Side-chain changes in a minibinder against the exodeoxyribonuclease 7 small subunit

The target was the exodeoxyribonuclease 7 small subunit from Gemella, represented by this sequence: MAKENFESNLINLEKIVSELESGQLSLEESLEKYKKGIDLVKKCNTIIENAEKEVHRLTEDIKTNE

The starting minibinder had this sequence: MSAAVRRELLRMREADFRKDVAEGMSREDAEEFAKGFFELMVAAAEIREKRRRIVEFVRSSPPDLQDIMINEMPSERALMQ

This is the structural model for those sequences.
């Protein structure tokens, strides 16, 4: 990947899931795709977790400044 | 995840198991792979649902807060795509 962002990571993750579901991959290809899928889950979860933290901080700041 | 979705995944697993064994994968490895595939599917669905909830929160916020979240919070901006 030349540049990582959430949208492309999620799309690629869903493509990997579809490819694995199709049953068209050899064993070796399936293991490689599975490893990439795990990495994409990790990257997507990082962005999700950061977004959740930022929303919590914003919400708390609003209450404090009220 | 619903019980109906789980049953369908187990049904798919059986067909894939036969194919994998025919290609020379050990029975134990085929079972471990099918389990990993199932877990990957669940993780993908959970990520999509969490994104939907965060996007809904941002879009339901007052315009001033939306501008802050989109312009000053890269993670929220990334999810709003």

All structures described here, and every gain, loss or lack of effect, were computed rather than measured.

The first trial introduced L79M into the starting design, which served as the initial reference, meaning the best design so far. Modelled in complex with the target, the variant was seemingly a weaker binder and was discarded. In the binder's fourth helix, L79 had rested against target residues F6, I47 and I48. Methionine kept these partners and also reached target A51, so the contacts did not explain the decline, although its more flexible side chain may have been costlier to hold in place.

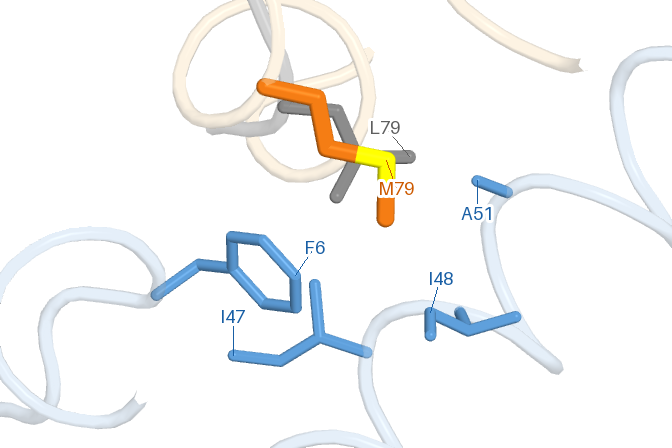
The L79M change near target F6, I47, I48 and A51, with the old side chain in gray, the new one in orange and the target's residues in blue. Throughout, dashed lines are the polar contacts of just the one model drawn; the discussion ignores those that don't recur across predictions.

The second trial made I47Y in the binder's second helix. The variant's affinity was estimated to be far lower than that of the reference, and isoleucine was retained. It had sat among target F6, V41, C44 and N45, whereas the tyrosine variant could not be placed reliably on the target. This largely nonpolar site probably lacked room for a long, hydroxyl-bearing ring.

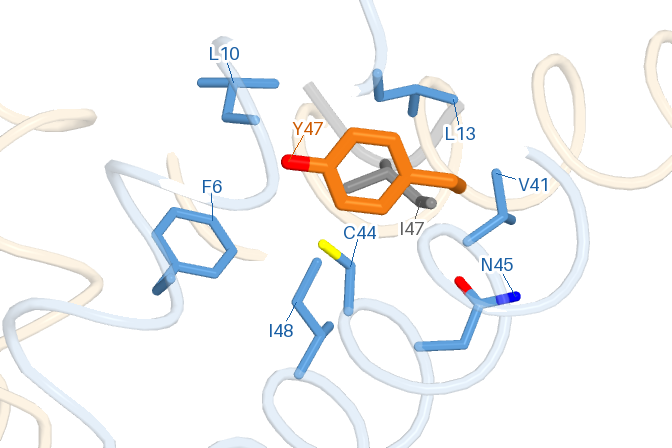
The I47Y change among target F6, L10, L13, V41, C44, N45 and I48.

With K50R in place in the third trial, the binder was predicted to roughly match the reference, which stayed unchanged. Both lysine and arginine lay against target I48 from the binder's second helix. Arginine added a salt bridge to target E52, while binder E76 lost touch with target V55. The new charge pair may have done little more than repay the cost of displacing water.

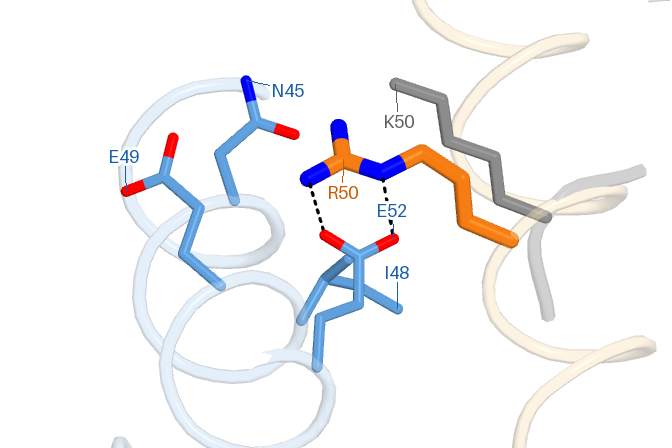
The K50R change beside target N45, I48, E49 and E52.

The fourth trial tested F37I, also in the second helix. The variant's predicted grip on the target was tighter than before, and it became the reference. Phenylalanine had touched target L20 and E21, whereas isoleucine met only L20. Elsewhere, binder E23 gained a hydrogen bond to the backbone of target L27, binder I47 reached target L10, and binder R48 formed a salt bridge with target E7. The smaller hydrophobic side chain may have let the surrounding interface settle more closely.

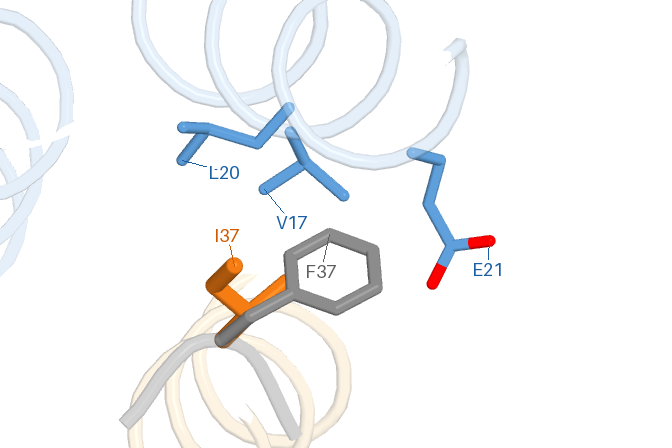
The F37I change facing target V17, L20 and E21.

The fifth trial combined I47S and K50R. As modelled, the variant appeared to be a far weaker binder and was rejected. In the reference, binder I47 had contacted target F6, L10, V41, C44 and N45, and binder K50 had contacted target I48, but the variant gave no dependable bound arrangement. Since K50R alone had been neutral, a plausible cause was that small, polar serine left the isoleucine site unfilled, although I47S was not tested separately.

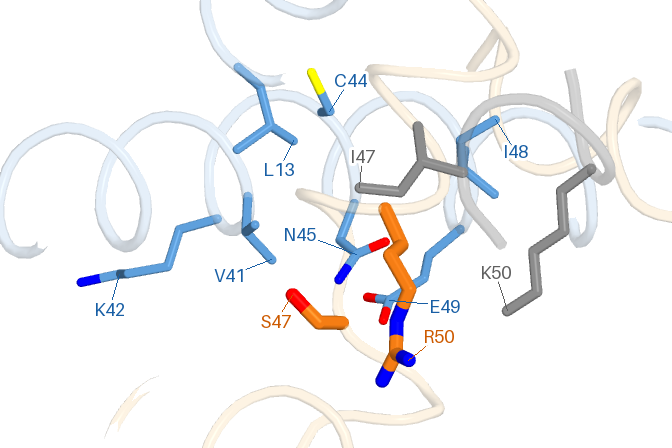
The I47S and K50R variant laid onto the earlier design's pose, with target L13, V41, C44, N45 and I48 among the residues shown.

The sixth trial placed M41L in the second helix. Estimated affinity was close to that of the reference, so methionine stayed. Both side chains lay against target V17, consistent with one medium-sized hydrophobic residue standing in for another.

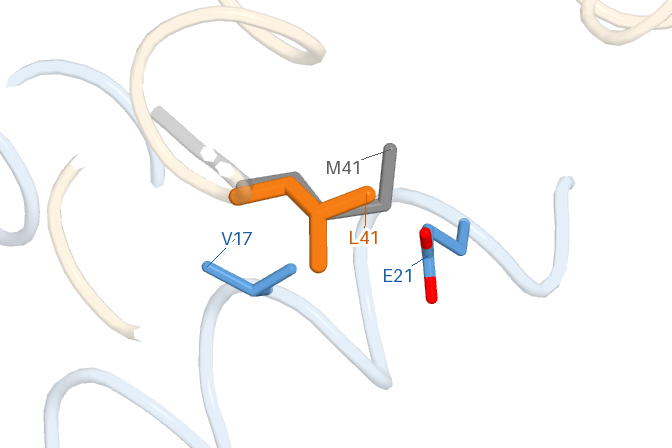
The M41L change next to target V17 and E21.

With S75I in its fourth helix, the binder of the seventh trial was predicted to underperform the reference and was set aside. Serine had touched target N50 and A51, but isoleucine kept only A51. Although binder M41 gained contact with target E21, binder E76 parted from target A51, and binder L79 from target I47 and I48. Isoleucine branches close to the backbone, which may have disturbed the seating of this helix.

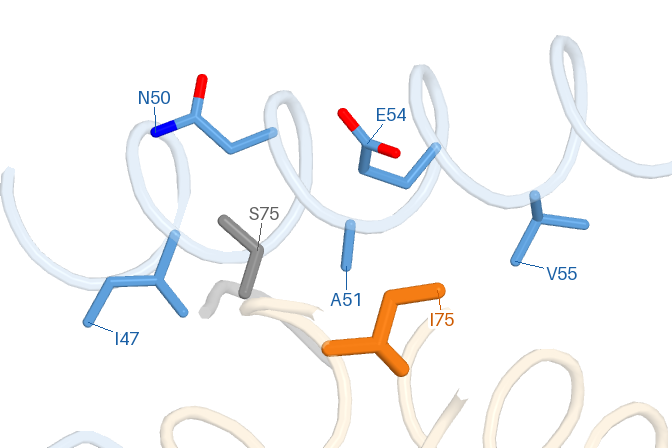
The S75I change alongside target I47, N50, A51, E54 and V55.

The eighth trial made the neighbouring change E76V. The variant's computed hold on the target was firmer than before, and the change was carried forward. Glutamate had lain against target A51 and E54, placing like charges together. Valine preserved the A51 contact and hydrogen-bonded to E54 through its backbone. Binder S75 also gained backbone and side-chain hydrogen bonds to target E54, and binder L65 reached target I62. Removing the negative charge probably allowed the target's glutamate to approach the fourth helix.

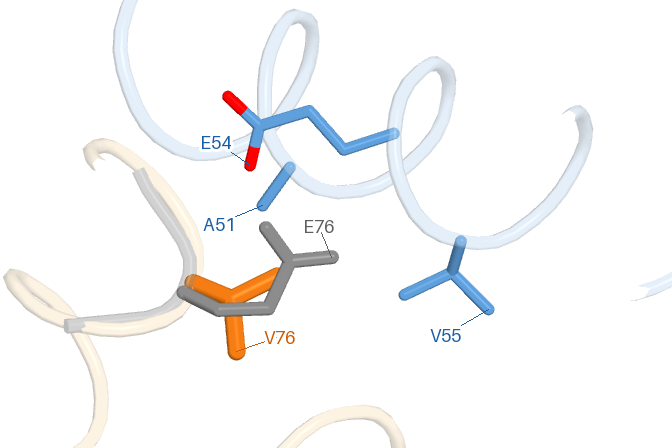
The E76V change opposite target A51, E54 and V55.

The ninth trial paired F57W in the second helix with M69R in the third. The modelled variant seemed to bind more weakly, and neither change was kept. Tryptophan retained phenylalanine's contact with target V55 and added target L58, which arginine touched just as methionine had. Binder P74 gained contact with target E54, while binder L65 lost target I62. A charge beside leucine or an oversized ring could have been unfavourable, but the trial did not separate them.

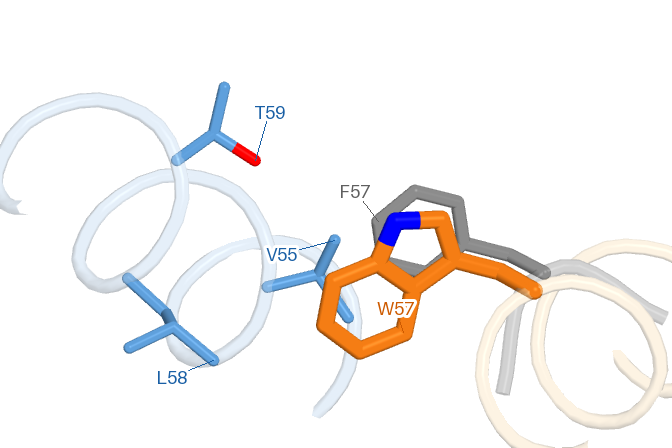
The F57W change near target V55, L58 and T59.

The tenth trial introduced R51F in the second helix. Affinity was estimated to be about that of the reference, and arginine remained. It had leaned on target F6 and formed a salt bridge with target E7, whereas phenylalanine met target F6 and L10. Binder R48 also lost its bridge to E7. Added nonpolar contact may have offset the lost charge pairs, or those pairs may have contributed little.

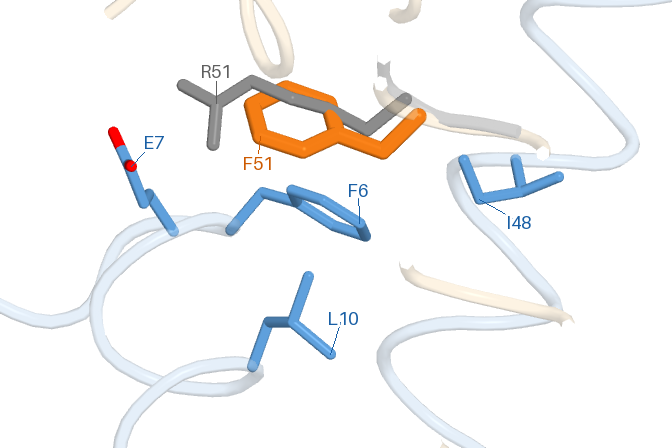
The R51F change with target F6, E7, L10 and I48.

The eleventh trial combined M73K, in the loop before the fourth helix, with V76H. With both in place, the binder was predicted to fall far short of the reference and was discarded. Methionine had touched target E54 and L58, whereas lysine formed a salt bridge with E54 and gave up L58. Histidine contacted target A51 and E54 and hydrogen-bonded to the A51 backbone, but the hydrogen bonds from binder positions 75 and 76 to target E54 disappeared. These losses may have outweighed the new interactions, although neither change could be blamed individually.

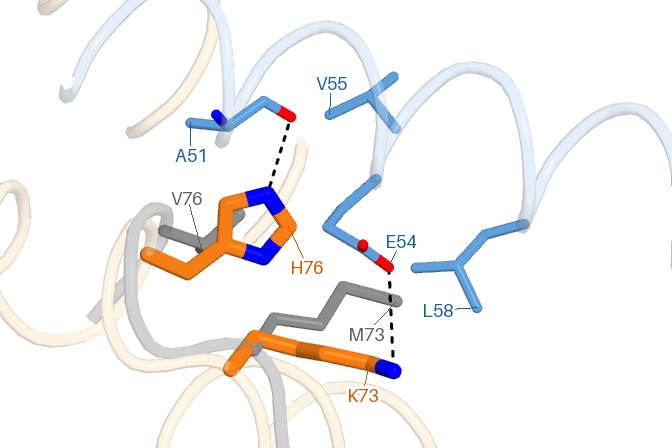
The M73K and V76H changes around target A51, E54, V55 and L58.

The twelfth trial made V5R and D20F in the first helix. The variant's predicted grip was tighter than before, and it became the reference. Valine had made no consistent target contact, whereas arginine formed a salt bridge with target E21. Phenylalanine replaced aspartate against target L27, giving that leucine a nonpolar partner. Binder F33 also reached L27, and binder M12 reached E21, although binder E8 now lay near the like charge of E21. Both changes were chemically plausible contributors, and their shares remained unresolved.

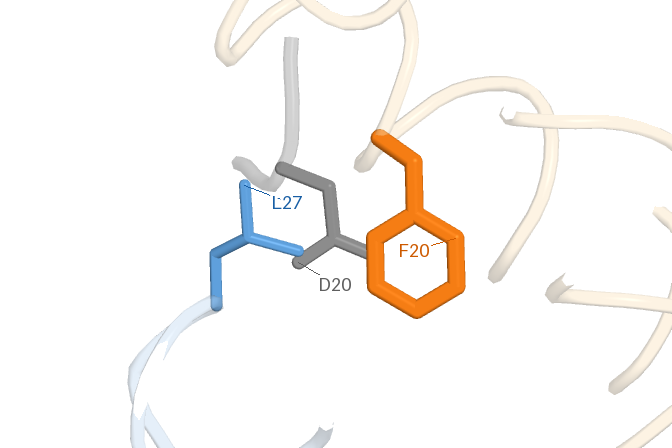
The D20F change beside target L27.

The thirteenth trial tested S75F. Modelled with the target, the variant was seemingly no different as a binder, so serine was retained. Phenylalanine kept the contacts with target N50 and A51 and the backbone hydrogen bond to target E54. It exchanged serine's side-chain hydrogen bond for contact with target I47 and E54, apparently an even trade. Bulk alone was therefore unlikely to explain the S75I result, although that variant had still carried E76.

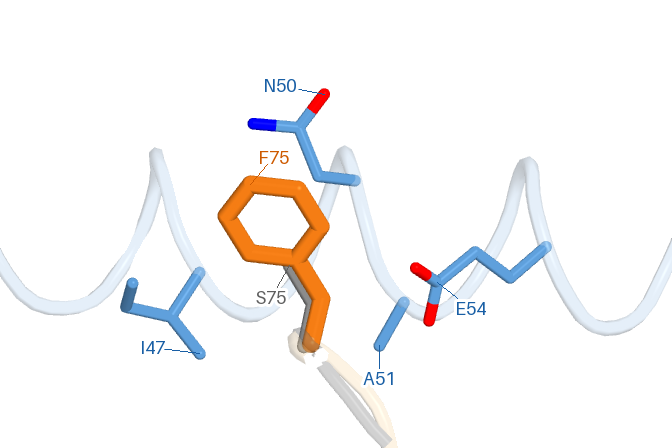
The S75F change near target I47, N50, A51 and E54.

The fourteenth trial placed A44Y in the second helix. Its estimated affinity was close to that of the reference, and it was not adopted. Alanine had touched only target L13, whereas tyrosine spread across target L10, L13, E14 and V17 and hydrogen-bonded to E14. However, binder I37, L40 and I47 lost contact with target L20, L13 and L10, respectively. The ring seemed to gain its contacts at its neighbours' expense.

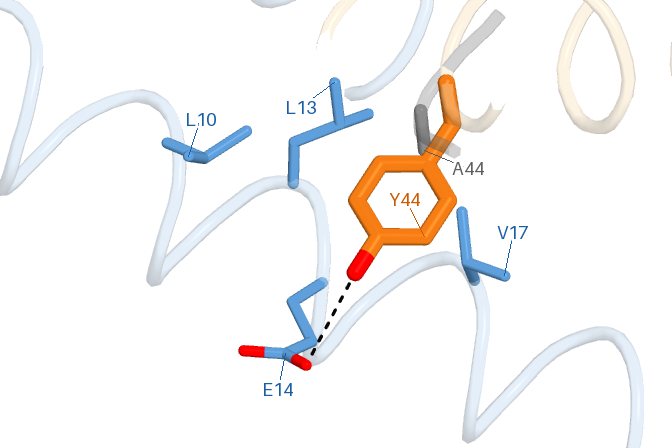
The A44Y change facing target L10, L13, E14 and V17.

With M25F in the loop after the first helix, the binder of the fifteenth trial was expected to underperform the reference, and methionine stayed. Both side chains touched target L27. Binder L40 regained target V17 and binder E8 no longer sat near target E21, but the salt bridge from binder R5 to E21 was lost, as was the hydrogen bond from binder K19 to the backbone of target L25. The rigid ring may have shifted the first helix.

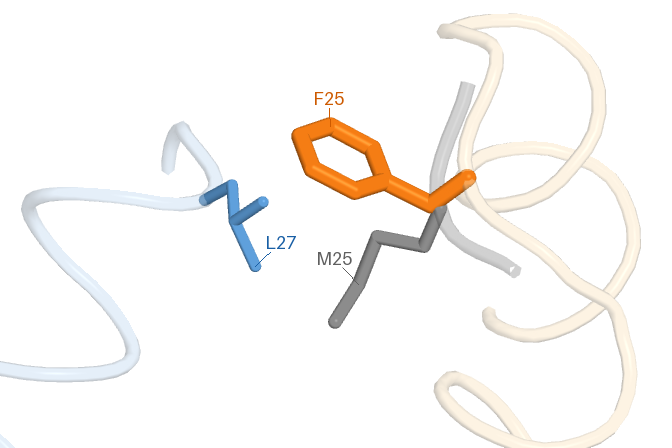
The M25F change at target L27, with the old binder laid onto the new pose.

The sixteenth trial made R51L. The variant's computed grip was neither appreciably tighter nor looser than before, and the reference stood. Leucine preserved the contact with target F6, while the salt bridges from binder positions 48 and 51 to target E7 disappeared, along with the contact between binder L40 and target L13. Together with R51F, this suggested that pairing with E7 was dispensable.

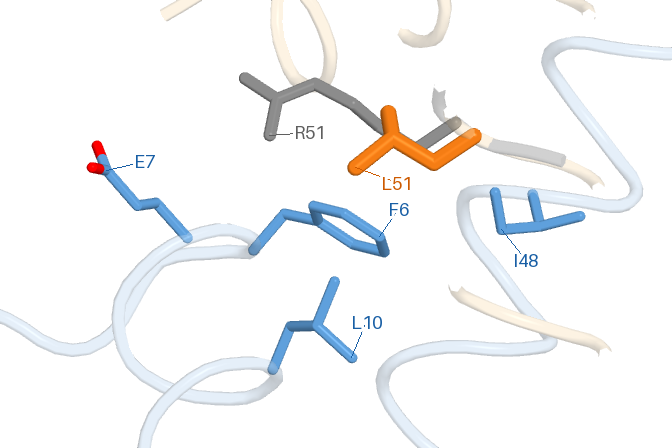
The R51L change among target F6, E7, L10 and I48.

The seventeenth trial joined G36F in the second helix with L79N in the fourth. In the modelled complex the variant appeared to be a weaker binder, and it was rejected. Glycine had only grazed target Y34, whereas phenylalanine rested against it. Asparagine hydrogen-bonded to target E7 but surrendered leucine's contacts with target F6, I47, I48 and A51. Uncovering that hydrophobic patch was a plausible cost, although other contacts also shifted and the effect of G36F was not isolated.

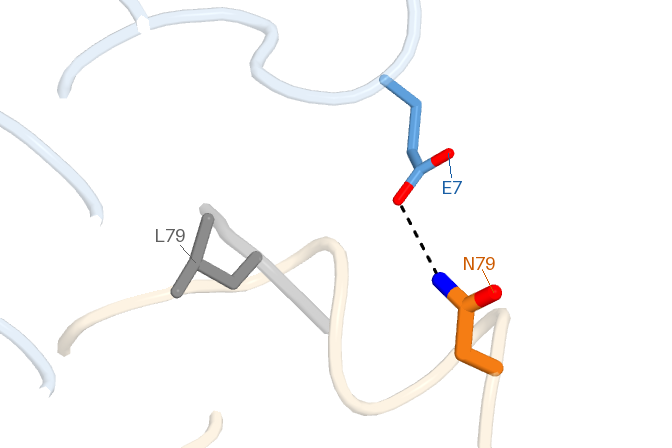
The L79N change beside target E7, with the old binder laid onto the new pose.

The best design overall came from the twelfth trial and carried V5R, D20F, F37I and E76V. It was predicted to bind far better than the starting design, with a confidently modelled interface, and had this sequence: MSAARRRELLRMREADFRKFVAEGMSREDAEEFAKGIFELMVAAAEIREKRRRIVEFVRSSPPDLQDIMINEMPSVRALMQ

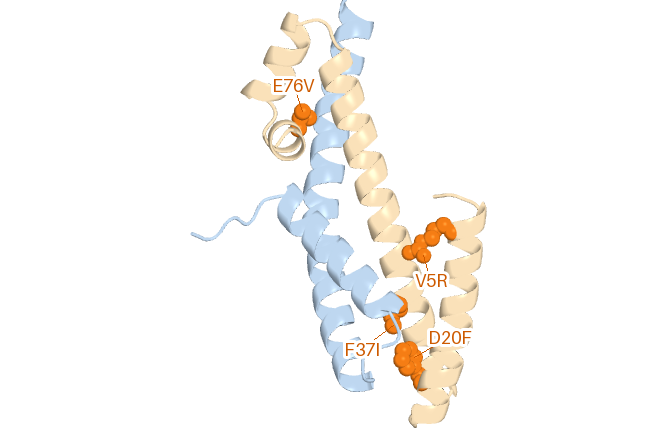
The whole final complex, with the target in pale blue, the binder in pale orange and the side chains that differ from the start as orange spheres.

Taken together, the predictions favoured a binder that covered the target's nonpolar helical surface with well-fitted hydrophobic side chains. The second helix carried much of the interface, through binder F33, I37, L40, M41, I47 and F57. Position 47 appeared especially demanding, with isoleucine preferred against target F6, L10, V41 and C44 and variants bearing tyrosine or serine faring far worse. Isoleucine was also favoured over phenylalanine at binder position 37, methionine over phenylalanine at 25, and leucine at 79 against target F6, I47 and I48. Near target E54, the preferred binder had a small, uncharged valine at 76 and hydrogen bonds from positions 75 and 76. Arginine at binder position 5 and phenylalanine at 20 were favoured as a pair, facing target E21 and L27.

Binder positions 41, 44, 50 and 51 tolerated the single replacements tried without predicted benefit, and position 75 accepted phenylalanine, though isoleucine fared worse in an earlier reference. The predictions argued against an acidic residue beside target E54 and, less directly, against polar replacements for binder M69, M73 and L79, which were tested only alongside other changes. They also gave little reason to add a ring or a salt bridge where it cost contacts already made by neighbouring residues.